The surface of alphaproteobacterial cytochrome c covered by this antibody Fv consists of helices and neighbouring loops, including the end of the chain. It mixes hydrophobic, polar and basic side chains.

Target sequence: MIRWLFAAALLSAIAPPASAEWTKNQRVRFVGSCIEGCQATPNLSGPGKAACPTACNCLADQGEKTMTPADFEEADKAAAKDKMTPKMDELAKHFPACARQALGR

Starting design: VH: EVQLVESGGGLVQPGGSLRLSCAASGYTFTDYYMHWVRQAPGKGLEWVGMIDPEDGETRFNPNFKDRFTISADTSKNTAYLQMNSLRAEDTAVYYCATPLDFGVSLSYWGQGTLVTVSS VL: DIQMTQSPSSLSASVGDRVTITCKSSQSIKTGFLGYNLLAWYQQKPGKAPKLLIYWASNLESGVPSRFSGSGSGTDFTLTISSLQPEDFATYYCQQTFSSLLTFGQGTKVEIK

Backbone model:
């Protein structure tokens, strides 16, 4: 008695996707919140406020190197309770350098 | 190269007036606050006030608000500190400084100009 | 008004020593957003204008030697010189830029023994 066996060749054709980057929605949410907070910095000049989008994209680029999409969602949930995760706290340390670079000095 | 150059210091009698100038170059003058900071002989740094050269808005240390005014001439890239009703305790080196960063840290300073208030 | 209090007012140290200077603010100068601190450190040598060393509590200004570091958050801040050099003889000031009235600490004079 011979059974028909179907063999799927899916394993040989599929590479796992790269998964380090945030989703577009995650990045938009991060950058939007970052710009709002950046522009609220005490004693910030008009040029400083105008530089916030560039500084925040710099920080988002760094965040995508050090935080997975899951890390981002964990940090976002913590932020709703006025808390920071360790990974977000470490990311935040890059913001002063990003702000300096955004002014082109 | 960013440069800030103070001028107008000198000897003045008590009750007199003096106008200091801060000529700025090497950056866009209207983009950043200009600060005045003073230092009495052998003493620490004291913030006098600042101006936004774009719209002329000023802030002062309350100790000076009634006697000192700050202005700017954007056509000359120059800030001014007008000091009136001078007292002996106003004897100090006066610096101008600008943050040139997010508007918070004083990255660039002039050389200072000495004001001596004495009979 | 935010008062800035430095300790010590002066110190004497030898070349190669680790030097620590503290600065305390009368209230928090930490932003709500990302928690960065609006504190600067300046070095001033006799007869010279102050020089920015550290911005936002812990970030080295360009051209500042790596033996200088800043730390702290909220109200308590520290400037550290890991190995004192002869050129570090100076007075050091902290400054907050959080309030509409900017204030300096009273200064800390570092003298070479």
């Amino acid at each position: 008695m011979i059974r028909w066996l179907f063999a799927a060749a899916l394993l040989s054709a599929i590479a796992p996707p790269a998964s380090a980057e945030w989703t577009k929605n995650q990045r938009v949410r991060f950058v939007g919140s970052c710009i709002e907070g950046c522009q609220a910095t005490p004693n910030l000049s008009g040029p400083g406020k105008a530089a916030c989008p560039t500084a925040c994209n710099c920080l988002a680029d760094q965040g995508e190197k050090t935080m997975t999409p899951a890390d981002f969602e964990e940090a976002d949930k913590a932020a709703a309770k006025d808390k920071m995760t360790p990974k977000m706290d470490e990311l935040a340390k890059h913001f002063p350098a990003c702000a300096r670079q955004a002014l082109g000095r | 190269e960013v440069q800030l150059v103070e001028s107008g210091g000198g000897l003045v009698q008590p009750g007199g007036s003096l106008r200091l100038s801060c000529a700025a170059s090497g950056y866009t003058f209207t983009d950043y606050y200009m600060h005045w900071v003073r230092q009495a002989p052998g003493k620490g740094l004291e913030w006098v006030g600042m101006i936004d050269p774009e719209d002329g808005e000023t802030r002062f240390n309350p100790n000076f608000k009634d006697r000192f005014t700050i202005s700017a001439d954007t056509s000359k890239n120059t800030a001014y500190l007008q000091m009136n009703s001078l007292r002996a305790e106003d004897t100090a080196v006066y610096y101008c400084a600008t943050p040139l960063d997010f508007g918070v840290s004083l990255s660039y300073w002039g050389q200072g100009t000495l004001v001596t208030v004495s009979s | 008004d935010i008062q800035m209090t430095q300790s010590p007012s002066s110190l004497s140290a030898s070349v190669g020593d680790r030097v620590t200077i503290t600065c305390k603010s009368s209230q928090s100068i930490k932003t709500g957003f990302l928690g960065y601190n609006l504190l600067a450190w300046y070095q001033q040598k006799p007869g010279k204008a102050p020089k920015l060393l550290i911005y936002w509590a812990s970030n080295l200004e360009s051209g500042v030697p790596s033996r200088f570091s800043g730390s702290g958050s909220g109200t308590d801040f520290t400037l550290t010189i890991s190995s004192l050099q002869p050129e570090d003889f100076a007075t050091y000031y902290c400054q907050q830029t959080f309030s509409s009235l900017l204030t300096f600490g009273q200064g800390t004079k570092v003298e070479i023994k």

HC and LC mark the binder's heavy and light chains, each numbered sequentially rather than by an antibody scheme; residues without either label are the target's. Every outcome is computed from the interface of a predicted structure, so nothing here is measured. Each trial modifies the best design so far, called the parent.

## Trial 1

Q: What does HC L100E do in CDR-H3?

A: The modelled interface improves, and this becomes the parent. Leucine only grazes Arg105, whereas glutamate lies against both Arg100 and Arg105, whose positive charges probably suit an acid. HC Tyr32, HC Tyr33 and HC Met50 also gain contacts with Leu103, Leu44 and Asn43, respectively.

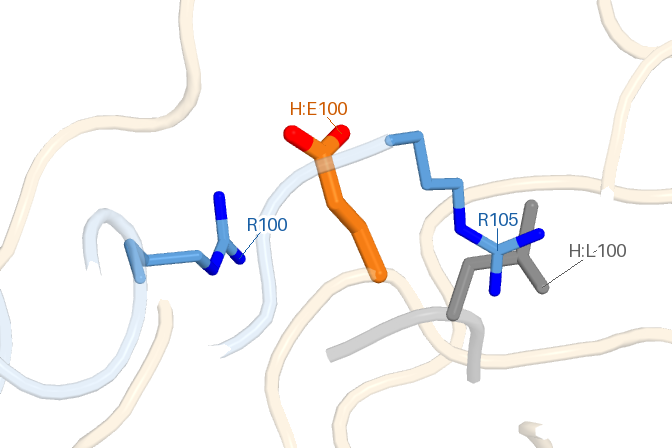
HC L100E beside Arg100 and Arg105, with the old side chain gray, the new one orange and target residues blue. These views use one predicted model apiece and draw its polar contacts as dashes; the text follows the consensus of the predictions, so the two can differ.

## Trial 2

Q: How does HC Y33N fare in CDR-H1?

A: It ranks lower. Tyrosine rests against Leu44 and Ser45. Asparagine keeps Ser45 and hydrogen-bonds to the Asn43 backbone but gives up Leu44, while LC Leu34 loses Leu59. The new bond apparently cannot repay the lost packing.

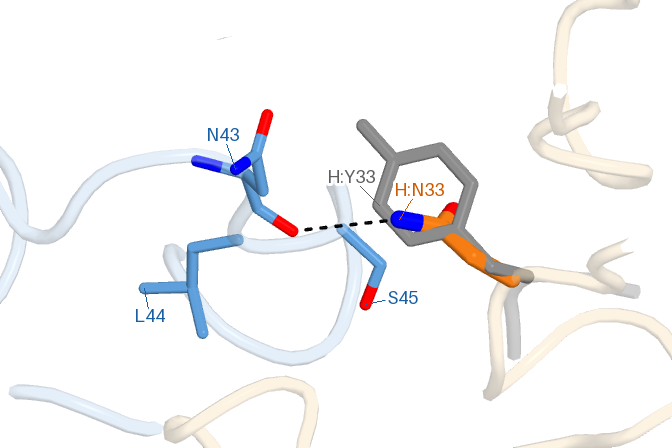
HC Y33N with target Asn43, Leu44 and Ser45.

## Trial 3

Q: What follows from shortening a CDR-L3 side chain with LC L102V?

A: Binding is predicted to weaken, so leucine stays. Both side chains merely brush Asn43, and the contacts do not explain the difference.

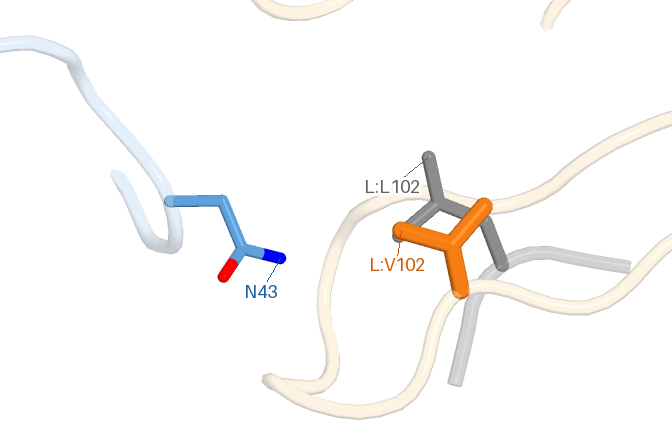
LC L102V near target Asn43.

## Trial 4

Q: What happens when HC V104N/LC E61Q introduces two amides?

A: The design ranks far higher, and both swaps carry forward. HC Asn104 replaces valine's packing against Asn43 with a hydrogen bond to its backbone. In CDR-L2, LC Gln61 trades a salt bridge to Arg100 for a hydrogen bond, and HC Ser107 gains one to the same arginine. These bonds plausibly outweigh packing lost elsewhere at Pro47 and Leu59, though neither swap can be credited alone.

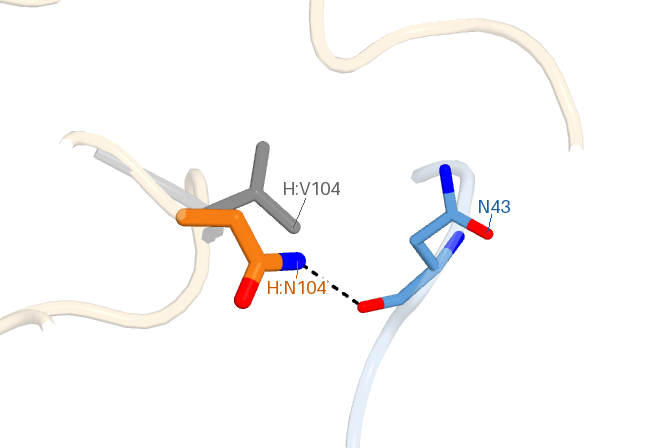
HC V104N beside target Asn43.

## Trial 5

Q: How does exchanging one base for another, HC R59K, affect the design?

A: The ranking is essentially unchanged, and the parent stays. Either residue hydrogen-bonds to Asn43 from CDR-H2, so lysine seems to do arginine's job.

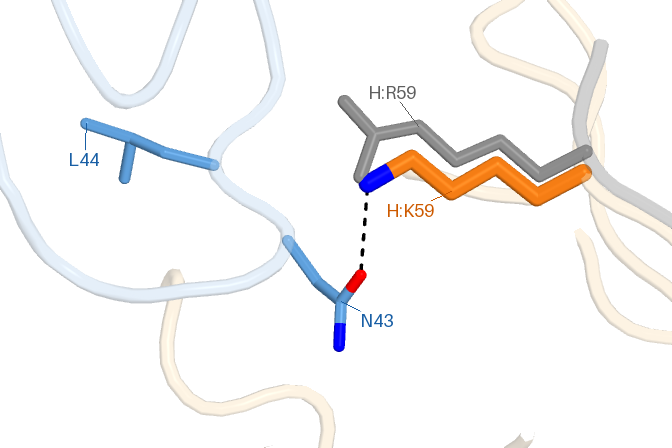
HC R59K with target Asn43 and Leu44.

## Trial 6

Q: What is the effect of HC S107G/LC Q61L?

A: The modelled interface deteriorates. Serine and glutamine both hydrogen-bond to Arg100, but glycine makes no lasting contact and leucine only skims it. The HC Asp101 salt bridge also disappears, suggesting that the polar partners around Arg100 support one another.

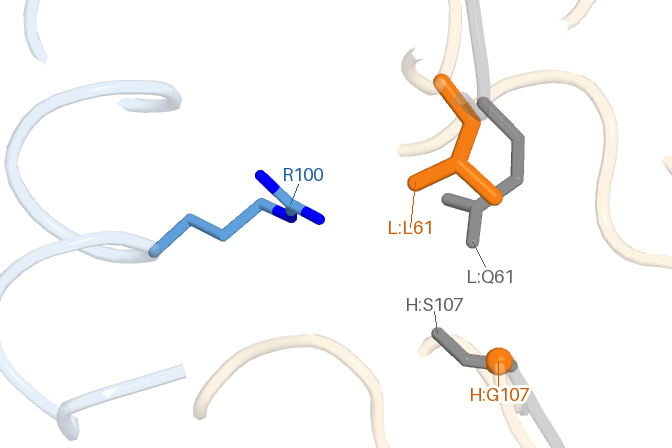
HC S107G/LC Q61L around target Arg100.

## Trial 7

Q: Where does HC F102P, in CDR-H3, rank?

A: It ranks below the parent. Phenylalanine fills a largely hydrophobic pocket formed by Cys38, Leu44, Gly48, Phe95, Ala99 and Leu103. Proline reaches only Ala99 and Leu103, probably leaving much of that space empty.

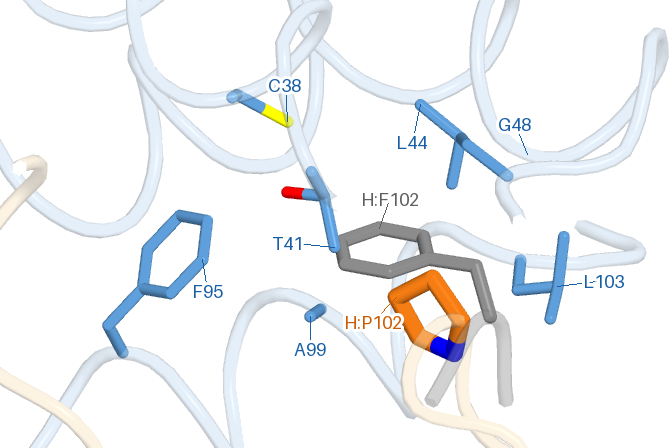
HC F102P among target Cys38, Leu44, Gly48, Phe95, Ala99 and Leu103.

## Trial 8

Q: What comes of LC Y55L/L102I?

A: The variant is predicted to bind much more weakly. The framework residue LC Tyr55 lies against Arg100, whereas leucine there just grazes Pro96. HC Asp101 and HC Ser107 lose their hold on Arg100 too. LC position 102 remains marginal to Asn43. The ring may help position the arginine, but the paired swaps prevent firm attribution.

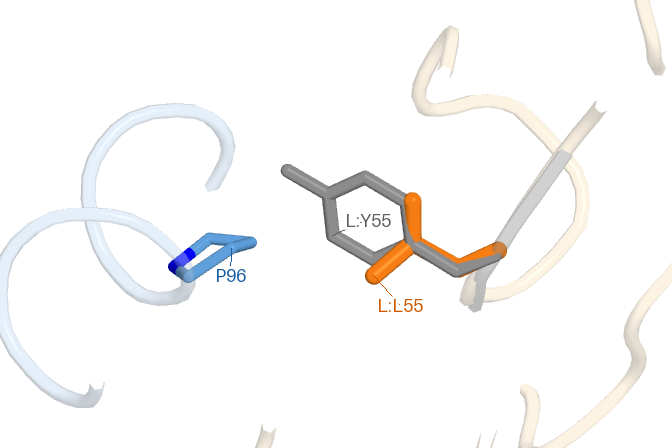
LC Y55L near target Pro96, with the old binder laid onto the new pose.

## Trial 9

Q: How does the design respond to HC D101R?

A: It ranks far lower. Aspartate packs against Arg100 and forms a salt bridge with it, while the variant cannot be placed reliably. Repulsion between the two arginines is a likely cause.

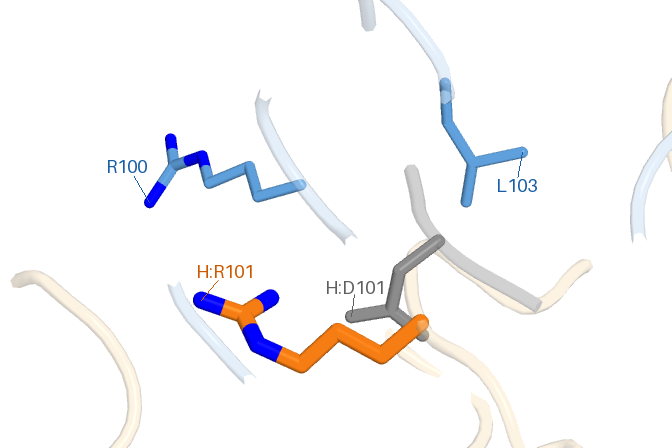
HC D101R with target Arg100 and Leu103.

## Trial 10

Q: What does LC L34F/Q61K change?

A: The modelled interface deteriorates sharply. In CDR-L1, phenylalanine keeps leucine's contact with Ala92, loses Phe95 and reaches Trp4, Leu59 and Met88. Lysine drops glutamine's bond to Arg100, and HC Asp101 and HC Ser107 also disengage from it. Added positive charge there may outweigh the new contacts, including an LC Tyr36 bond to the Ala92 backbone, although neither swap is tested alone.

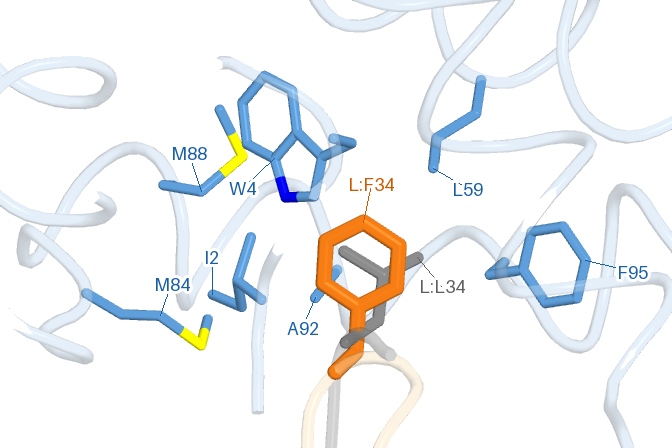
LC L34F among target Trp4, Leu59, Met88, Ala92 and Phe95.

## Trial 11

Q: How does LC L34P/Y55F compare with the parent?

A: It is predicted to bind more tightly and becomes the parent. Proline keeps Phe95 and exchanges Ala92 for Cys34 and Leu59. Its neighbour LC Phe33 leaves Gly37 and gains Phe30, Ser33 and Met88, perhaps because proline reshapes the loop. LC Phe55 still rests on Arg100, so that contact needs no hydroxyl. Each swap's share is unknown.

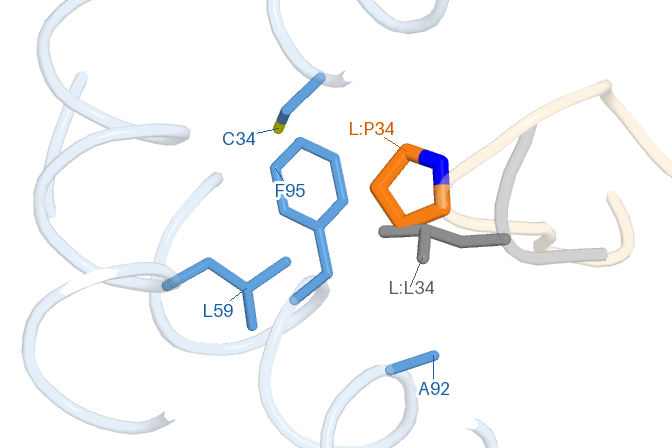
LC L34P with target Cys34, Leu59, Ala92 and Phe95.

## Trial 12

Q: What happens with HC E100I/D101I?

A: The design ranks far below the parent. There, both acids form salt bridges with Arg100, and HC Glu100 also touches Arg105. Isoleucines cannot pair with these charges, which may be why no dependable binding arrangement emerges.

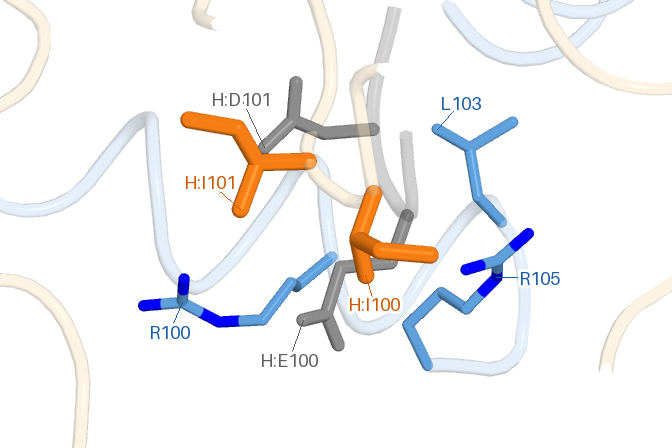
HC E100I/D101I with target Arg100, Leu103 and Arg105.

## Trial 13

Q: What results from the aromatic-to-aliphatic swap HC F102L?

A: Predicted binding is weaker. Leucine retains most of phenylalanine's pocket contacts but misses Cys38. Taken with the proline result, this suggests the pocket needs reach as well as hydrophobicity.

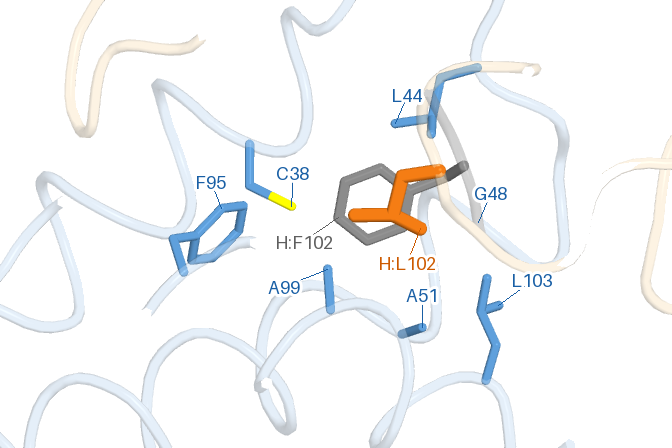
HC F102L among target Cys38, Leu44, Gly48, Phe95, Ala99 and Leu103.

## Trial 14

Q: How does LC L38H fare in CDR-L1?

A: The modelled interface deteriorates greatly. Leucine sits against Pro42, whereas histidine only brushes Thr41, and LC Pro34 loses Cys34. Contacts gained elsewhere with Pro47 and Pro96 do not compensate. The nonpolar ring of Pro42 probably suits leucine better than polar histidine.

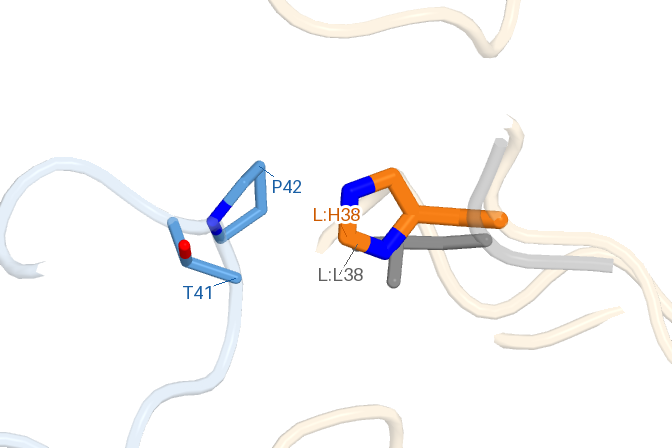
LC L38H beside target Thr41 and Pro42.

## Trial 15

Q: What does HC D31L do in CDR-H1?

A: It ranks about level with the parent, which is retained. Aspartate lightly touches Ser45, Pro47 and Leu103, while leucine settles against Pro47. That extra packing appears to count for little.

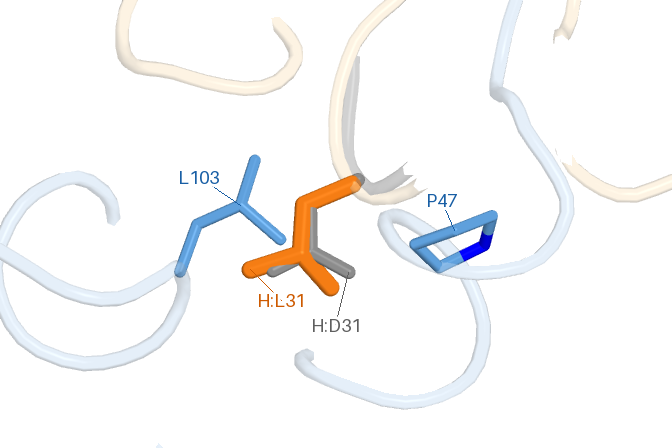
HC D31L with target Pro47 and Leu103.

## Trial 16

Q: What is the outcome of HC E100P/LC F55A?

A: Much weaker binding is predicted. The swaps remove the glutamate that engages Arg100 and Arg105 and the ring that lies against Arg100. The variant's placement is uncertain, so its contacts cannot be read. Lost charge pairing, lost packing or a constrained backbone could each contribute.

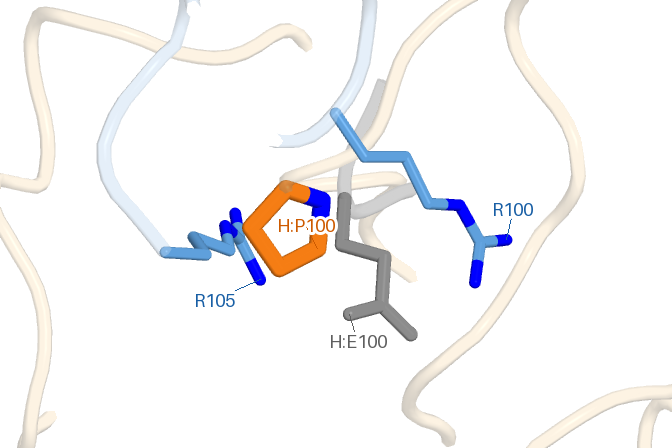
HC E100P near target Arg100 and Arg105, with the variant laid onto the parent's pose.

## The resulting design

The best design is that of trial 11, which ranks far above the start and carries HC L100E/V104N and LC L34P/Y55F/E61Q.

Final sequence: VH: EVQLVESGGGLVQPGGSLRLSCAASGYTFTDYYMHWVRQAPGKGLEWVGMIDPEDGETRFNPNFKDRFTISADTSKNTAYLQMNSLRAEDTAVYYCATPEDFGNSLSYWGQGTLVTVSS VL: DIQMTQSPSSLSASVGDRVTITCKSSQSIKTGFPGYNLLAWYQQKPGKAPKLLIFWASNLQSGVPSRFSGSGSGTDFTLTISSLQPEDFATYYCQQTFSSLLTFGQGTKVEIK

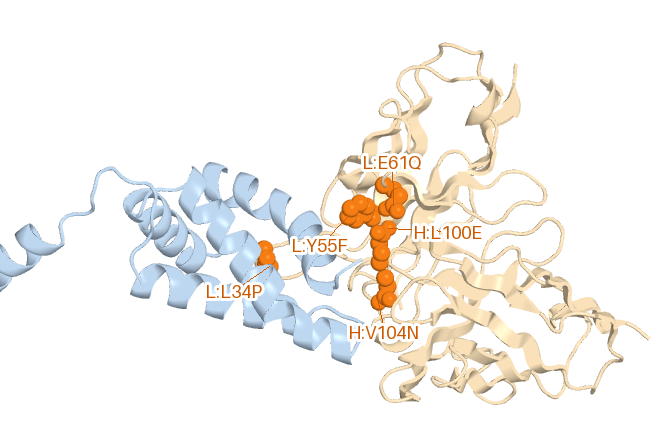
The whole final complex, with the target pale blue, the binder pale orange and side chains that differ from the start as orange spheres.

The predictions favor surrounding target Arg100 with complementary partners: acids at HC 100 and 101, hydrogen-bonding side chains at HC 107 and LC 61, and an aromatic ring at LC 55. HC Glu100 also reaches Arg105.

On the hydrophobic surface, they favor phenylalanine at HC 102 to fill the pocket between Cys38 and Leu103, with LC Phe33 and LC Pro34 near Cys34. Along the loop from Pro42 to Ser45, they favor leucine at LC 38, tyrosine at HC 33 and a hydrogen bond to the Asn43 backbone from HC Asn104. Support for HC Asn104, LC Gln61, LC Pro34 and LC Phe55 comes only from paired swaps.

HC 31 and HC 59 tolerate the swaps tried. The predictions argue against adding positive charge near Arg100, stripping away its acidic, polar or aromatic partners, shrinking HC Phe102 or LC Leu102, and replacing HC Tyr33 or LC Leu38 with more polar side chains.